# Designing a nanobody against a stage 0 sporulation protein A homolog

The target is a stage 0 sporulation protein A homolog from Thermoanaerobacteraceae, or possibly one domain of it.

Target sequence: MSYILVIDDEPLICWLVEEALRESGYRVKTAPDWQKGLSLAREEAPALVLVDLKLPGKSGVAVLDELARLAPGVPGVLITGEPGEVSVPQAAFVLRKPFDLSDLRRLVQEMVPLSGKP

Starting nanobody, numbered sequentially along the chain: QVQLVESGGGSVQAGGSLRLSCAASGSTRFIHAMAWFRQAPGKGREGVAVIGDNTNYADAVKGRFTISQDNAKNTLYLQMNSLKPEDTAMYYCAATNVWTSSGGFIPESDVTYWGQGTQVTVSS

Co-folded model of the target and the binder:
């Protein structure tokens, strides 16, 4: 099973998401910036990308555009704290901050089901 | 992308009933919740009913309107009974790909896809 890629420049967010998804049984890789995120996706295509809308130097939307070329068919979830940022056709789903970890787990399970997991 | 097409609008006398339909097509697997909104002449657009994890209604329509969906047909419905002149409005089908941890209705700012609308006119 491939991994979940998390791209967010806030270390606490990366840590919380990684821990929650690993507890659910996923492989997870985190990136603090868009350059590292794209580098990880180039090395191994992820099953899902969770990317923050606001990254230093590039928007999460632009990252999704790059990923669509680099790893076609990998769905992306945009994470945002911005009000009014709802029409993002590049994203499969949008997750607003603050979010409950239960919503995060449900969203990821719907997109990347873990067959045979308890 | 998702396309939403409403139908079933029309004119009816007060006390009557109408059933609105909304056909969804395209990438419908990326819909988290669906809703009906309405906009009366000269007013802002307001939420009427929502269906997703839970079902909710605006106070003004509770007990008179019922939202439902047929997932096999990717179709959303609004059954409107005991219609009043104040229900006169353009009714819009809406869908969101935004996941939210709380709240009953989809805020208009969270709507990802809108239909073109269908007119409902209720005469006295």
């Amino acid at each position: 099973m491939s991994y979940i890629l998390v791209i967010d420049d806030e270390p606490l967010i990366c840590w919380l998401v990684e821990e929650a998804l690993r507890e659910s049984g996923y492989r997870v890789k985190t990136a603090p910036d868009w350059q590292k995120g794209l580098s990880l996706a180039r090395e191994e295509a992820p099953a899902l990308v969770l990317v923050d809308l606001k990254l230093p130097g590039k928007s999460g939307v632009a990252v999704l555009d790059e990923l669509a070329r680099l790893a076609p068919g990998v769905p992306g979830v945009l994470i945002t704290g911005e009000p009014g940022e709802v029409s993002v056709p590049q994203a499969a789903f949008v997750l607003r901050k603050p979010f409950d970890l239960s919503d995060l787990r449900r969203l990821v399970q719907e997109m990347v089901p873990l067959s045979g997991k308890p | 992308q998702v396309q939403l097409v409403e139908s079933g609008g029309g004119s009816v006398q007060a006390g009557g009933s109408l059933r609105l339909s909304c056909a969804a097509s395209g990438s419908t697997r990326f819909i988290h919740a669906m809703a009906w909104f309405r906009q009366a002449p000269g007013k802002g657009r307001e939420g009427v009913a929502v269906i997703g994890d839970n079902t909710n209604y605006a106070d003004a329509v509770k007990g008179r309107f019922t939202i439902s969906q047929d997932n096999a047909k990717n179709t959303l419905y609004l059954q409107m009974n005991s219609l009043k002149p104040e229900d006169t409005a353009m009714y819009y089908c809406a869908a969101t790909n935004v996941w939210t941890s709380s709240g009953g209705f989809i805020p208009e700012s969270d709507v990802t896809y809108w239909g073109q609308g269908t007119q409902v006119t209720v005469s006295s």

All structures and outcomes here are computed predictions, and nothing has been measured.

1. F30Y/D110L ranks lower than the starting design, which remains our reference. In the binder's CDR1, Y30 rests against target A92 and F93 just as the phenylalanine does. In CDR3, L110 still lies against target R96 and also reaches E85, but it cannot form the aspartate's salt bridge to R96. New contacts with target S87, V88 and P89 do not make up the difference. Either the added hydroxyl or the lost charge could be responsible.

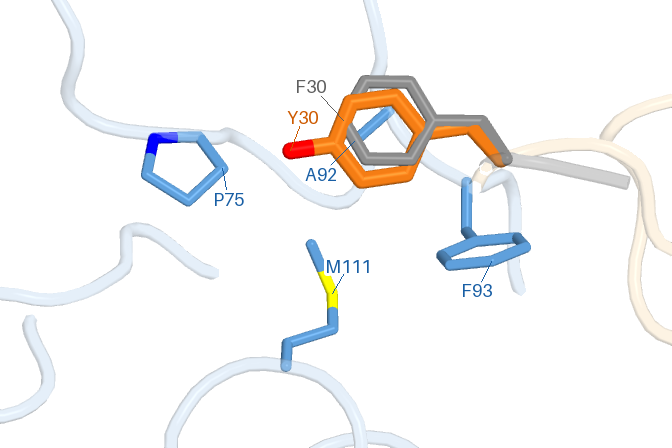
F30Y near target A92, F93 and M111, with the old side chain in gray, the new one in orange and target residues in blue. Dashes in these pictures mark polar contacts in a single prediction; the text follows the consensus of the predictions, so the two can differ.

2. With I31T/N97D, predicted binding is sharply reduced, and the model finds no reliable placement for the nanobody. In the reference, binder I31 only grazes target F93. N97, in CDR3, does much more: it hydrogen bonds to the backbone of target A92, sits against F93 and pairs its own backbone with V94. Aspartate has no side-chain hydrogen to donate and would put a charge near backbone carbonyls, which makes N97D the likelier cause.

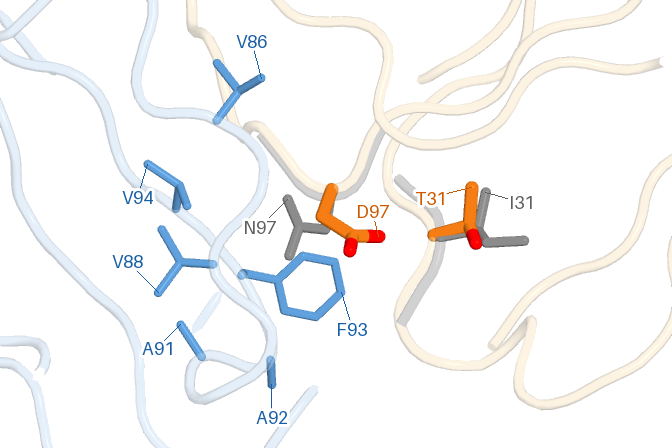
N97D and I31T, shown with target V88, A91, A92, F93 and V94.

3. F30G/S101D is predicted to be strongly deleterious, and the docking becomes uncertain. Glycine removes the ring that covers target A92 and F93. Binder S101, in CDR3, lies against target D100 and hydrogen bonds through its backbone to target D103, so an aspartate here would sit beside two like charges. Lost packing and repulsion are both plausible explanations.

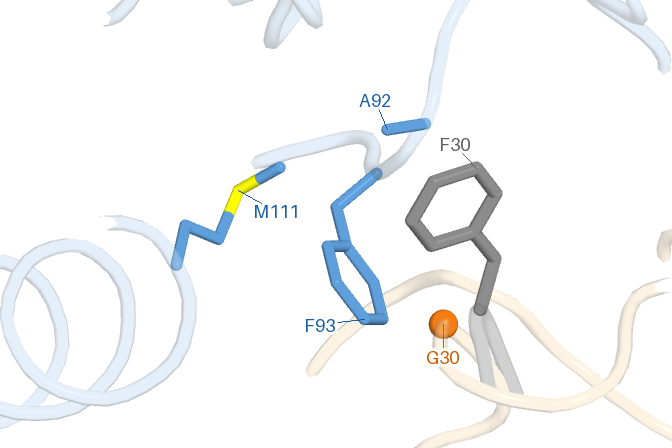
F30G laid onto the earlier design's pose, beside target A92, F93 and M111.

4. The modelled interaction gets much weaker with V98S/D110Y, and no dependable complex emerges. In the reference, the CDR3 residue V98 nestles against target V86, V94 and R96. Serine is smaller and polar, probably a poor match for the two valines. The tyrosine also gives up the salt bridge to target R96, and this mutant cannot separate the two effects.

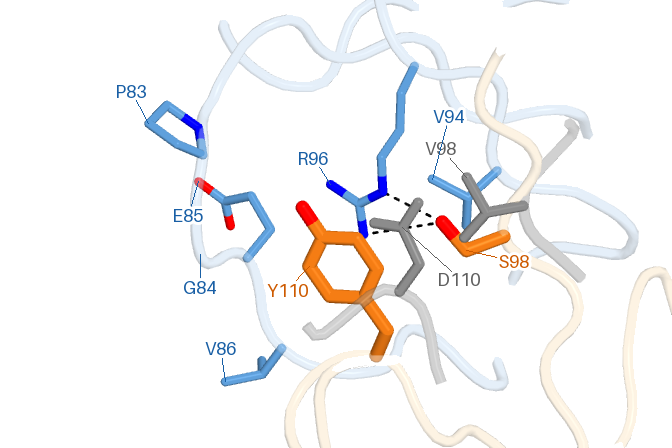
D110Y and V98S, shown with target E85, V86, V94 and R96.

5. D53T/N97R is predicted to be neutral, so the reference stays. In CDR2, threonine loses the aspartate's salt bridge and only brushes target R106, while binder V98 slips away from target R96. R97 keeps the contact with target F93 and the backbone pairing with V94, and it hydrogen bonds to the backbones of V88 and A91 in place of A92. Arginine and asparagine can both donate hydrogen bonds, which may be what this target loop needs. A gain at one site could also be masking a loss at the other.

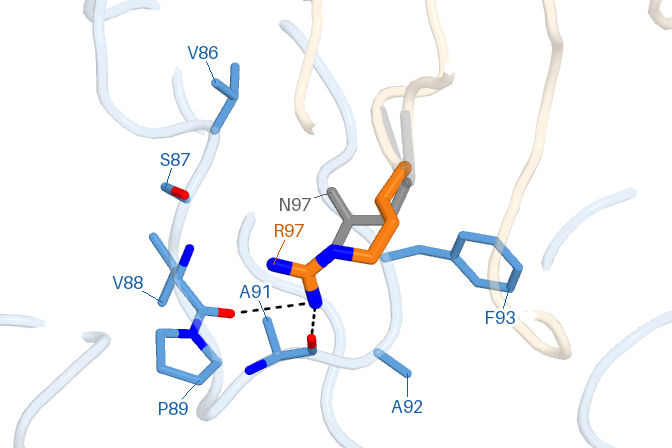
N97R beside target V88, A91, A92 and F93.

6. R29E/D110Y is expected to hurt. Binder position 29, in CDR1, makes only glancing contact with target F93 as either residue. Y110 lies against target R96 and hydrogen bonds to it, replacing a charged pair with a neutral contact. That exchange may carry a cost here, but so may reversing the charge at 29.

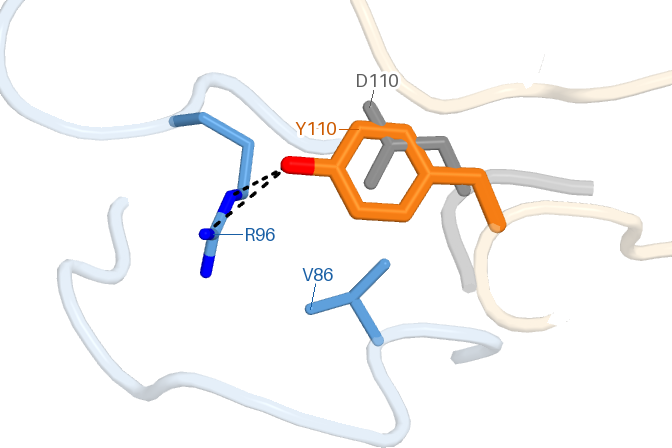
D110Y with target V86 and R96.

7. F30V/D110Y ranks far lower, with no trustworthy binding geometry. Valine is hydrophobic but short, and probably cannot cover target A92 and F93 as phenylalanine does. Mutant 6 carries the same D110Y and still docks, which suggests that shrinking binder residue 30 contributes to the larger drop.

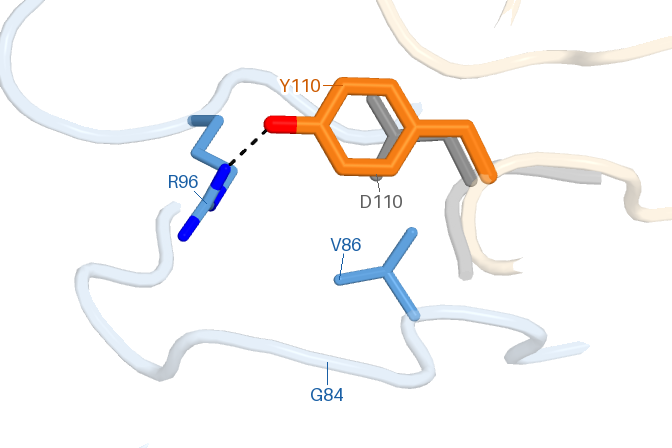
D110Y with target G84, V86 and R96.

8. Predicted binding is reduced by W99V/V111Y, and the nanobody's position is left unresolved. In the reference, W99 of CDR3 spans F93 on the target's strand and R106, L107 and E110 on a helix, while its backbone pairs with V94. Valine has far too little surface to bridge them. Binder V111 has no consistent target contact, so the tryptophan is the more likely loss, although a bulky Y111 could disturb the loop.

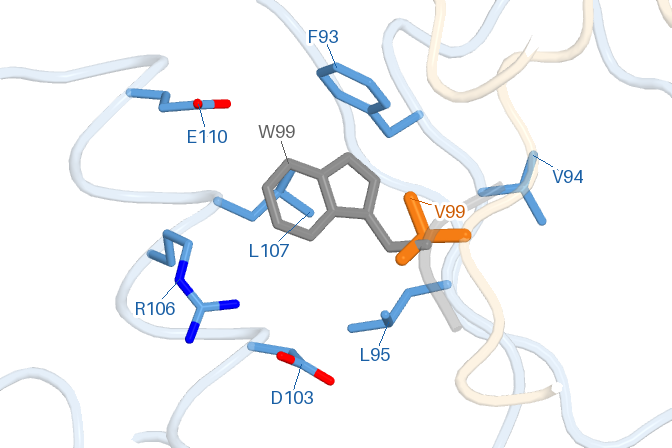
W99V among target F93, V94, R106, L107 and E110.

9. F30K/S101L weakens the modelled interaction. Binder K30 still reaches target A92 but loses F93, whose ring is a more natural partner for phenylalanine. L101 gives up the serine's contact with target D100 and the backbone hydrogen bond to D103, which it now barely reaches. Binder V98 also leaves target R96, so the damage appears to be spread across the interface.

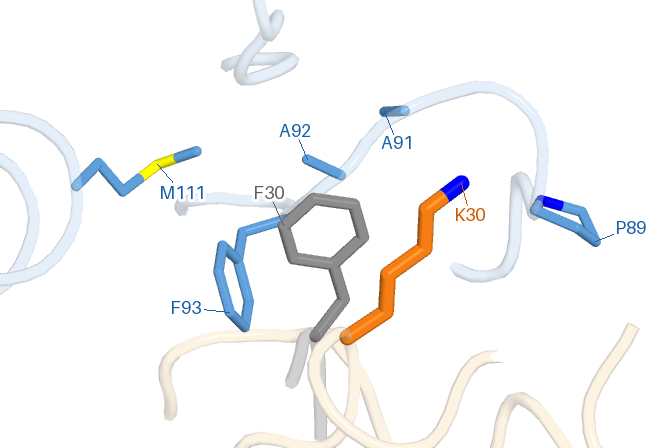
F30K near target A91, A92, F93 and M111.

10. F30M/D53S is predicted to be deleterious. Like lysine, M30 keeps target A92 and loses F93, suggesting that a flexible hydrophobic chain is no substitute for the ring. S53 loses the salt bridge to target R106 and finds no stable replacement, and binder V98 again loses target R96. Mutant 5 gives up the same salt bridge at no net cost, which puts more suspicion on F30M.

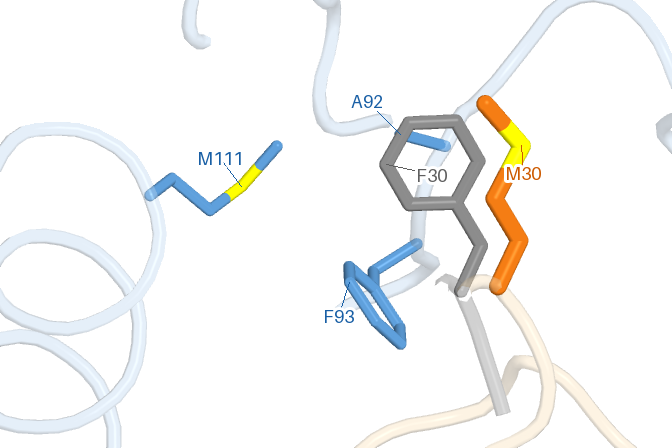
F30M beside target A92, F93 and M111.

11. Predicted binding is improved by T100D/S109G, and this mutant becomes the reference. Both substitutions are in CDR3. Where threonine only skims target D103, binder D100 forms a salt bridge with target R96, which now has two acidic partners, binder D100 and D110. Position 109 stays peripheral, trading light contacts with target G84, V86 and R96 for light ones with G84 and S87. The new charge pair is the obvious explanation, though glycine may also help the loop settle.

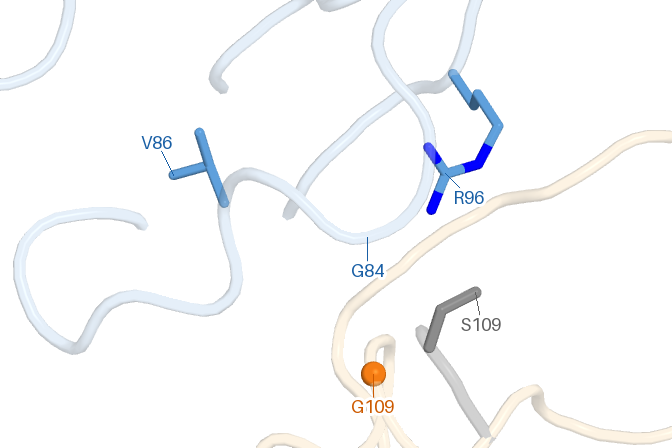
S109G near target G84, V86 and R96.

12. G109S/D110N leaves predicted binding essentially unchanged, and mutant 11 stays the reference. The restored S109 lightly touches target V86 and S87. N110 lies against V86 and holds target R96 with a hydrogen bond in place of the salt bridge. With binder D100 present, a neutral polar partner for R96 seems sufficient at 110, and glycine at 109 does not look essential.

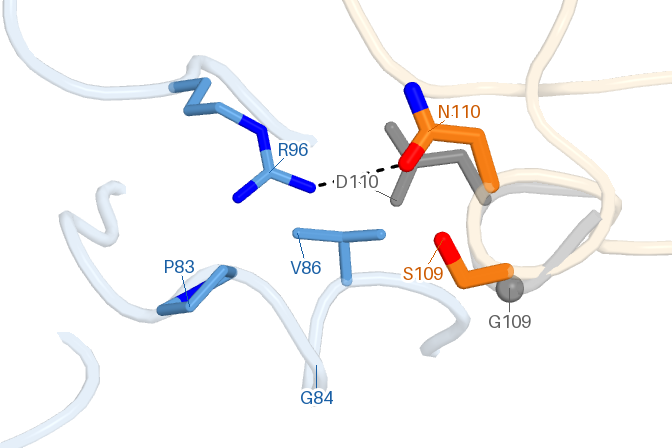
D110N and G109S, shown with target G84, V86 and R96.

13. N97G/D100S ranks lower. In the current reference, binder N97 hydrogen bonds to the backbones of target A91 and A92 and sits against A92 and F93. Glycine keeps only the backbone pairing with V94. S100 still touches target R96 but cannot form the salt bridge. Both substitutions remove polar interactions, and both may contribute.

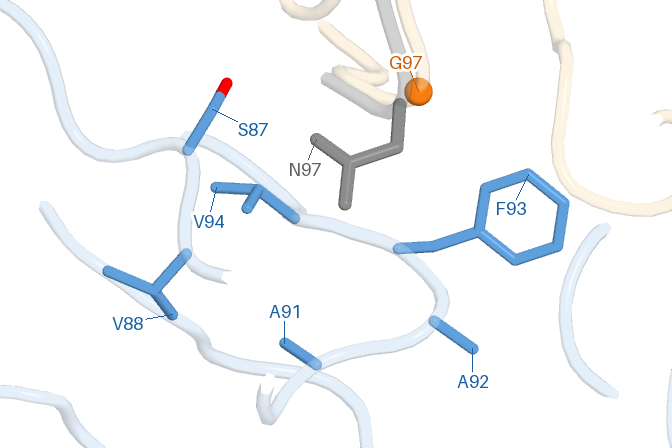
N97G beside target A91, A92, F93 and V94.

14. S102R/T112V is predicted to be beneficial, and both CDR3 substitutions pass into the new reference. Binder position 102 has no persistent target contact as either serine or arginine. V112 loses the threonine's hydrogen bond to target S87 and only grazes that residue. These contacts do not explain the gain.

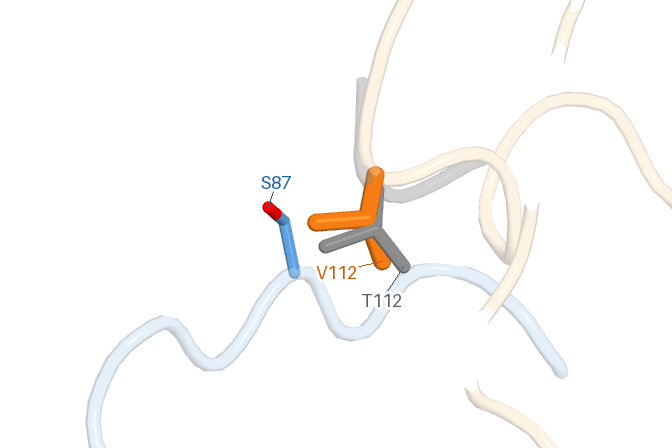
T112V next to target S87.

15. W99R/D100Q makes the modelled interaction far weaker, leaving no credible docked structure. In this reference, binder W99 touches target F93, L95, D103, R106, L107 and E110, and its backbone pairs with V94 and R96. Arginine is long, but it lacks the broad ring system and would bring a positive charge close to target R106. Glutamine at binder position 100 also removes a salt bridge to R96, probably compounding the loss.

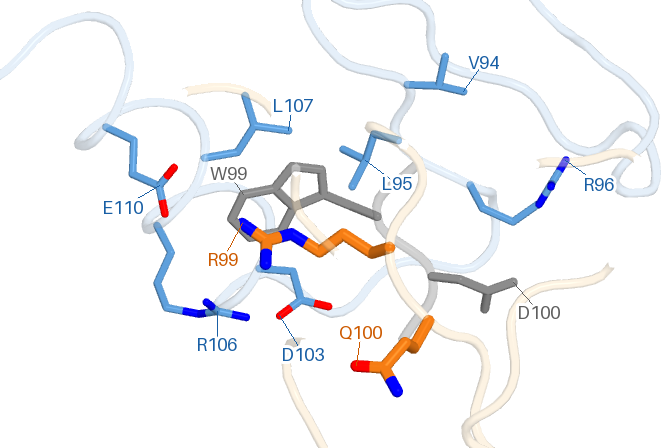
W99R and D100Q laid onto the earlier design's pose, with target L95, R96, D103, R106, L107 and E110.

16. P107E/D110Y ranks about level with the reference and is not carried forward. Binder position 107, in CDR3, makes no lasting target contact before or after. Y110 exchanges the salt bridge for a hydrogen bond to target R96 and lies against P83 and R96. Binder S101 gains contacts with target F99, D100 and D103, while V98 loses R96. The earlier D110Y mutants all rank lower, but they have different partner substitutions and lack binder D100, which may make the charge at 110 dispensable.

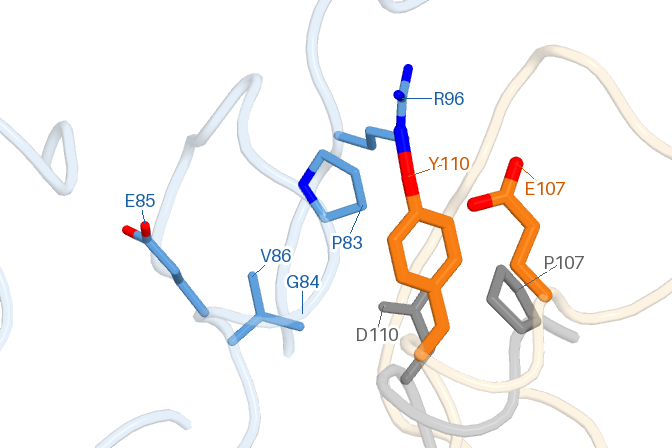
D110Y and P107E, shown with target P83, E85, V86 and R96.

17. F30W/W99T is expected to hurt badly, and the model cannot settle on a complex. Threonine is too small to reach from target F93 across to the helix, in line with the other replacements of binder W99. W30 stays aromatic but may be too bulky for the spot beside target A92 and F93. Its own effect cannot be read from this pair.

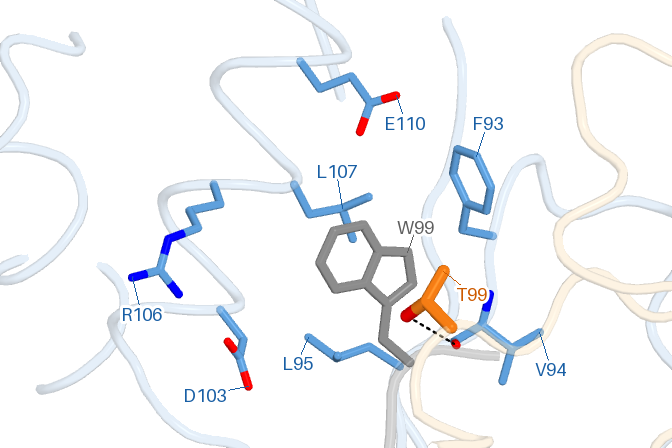
W99T among target F93, L95, R106, L107 and E110.

The best design overall is mutant 14, which carries T100D/S102R/S109G/T112V. It ranks far higher than the start, and its predicted interface is moderately confident.

Final sequence: QVQLVESGGGSVQAGGSLRLSCAASGSTRFIHAMAWFRQAPGKGREGVAVIGDNTNYADAVKGRFTISQDNAKNTLYLQMNSLKPEDTAMYYCAATNVWDSRGGFIPEGDVVYWGQGTQVTVSS

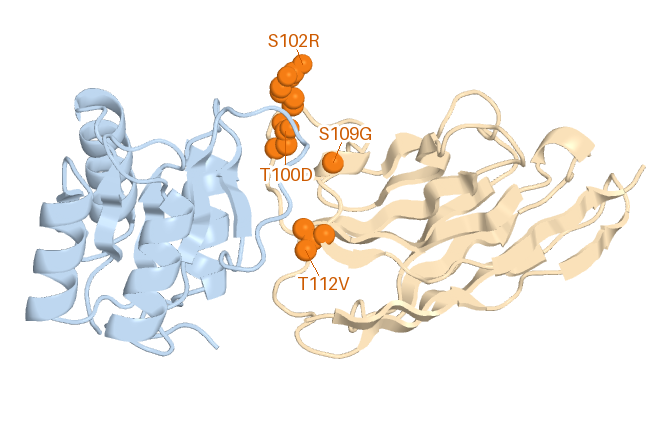
The final complex, with the target in pale blue, the binder in pale orange and the side chains that differ from the start as orange spheres.

So what does this target want? Because every substitution comes paired with another, the preferences at single positions are inferences. The predictions favor a CDR3 that pairs its backbone with the target strand at V94 and R96, with tryptophan at binder position 99 bridging that strand and the helix bearing R106, L107 and E110. They also favor phenylalanine at 30 over target A92 and F93, a hydrogen bond donor such as asparagine or arginine at 97 facing the target's backbone, and valine at 98 against target V94.

Among the charged contacts, the predictions favor aspartate at binder position 100, paired with target R96. With that in place, position 110 accepts aspartate, asparagine or tyrosine, each able to engage the same arginine. The salt bridge from binder D53 to target R106 appears less critical. R102 and V112 come with a predicted gain that their contacts leave unexplained.

The substitutions to avoid, on these predictions, are replacements of F30 or W99, aspartate or glycine at 97, serine at 98, and loss of the charge at 100. Binder position 101, which lies near target D100 and D103, is best left as serine rather than made acidic or bulky.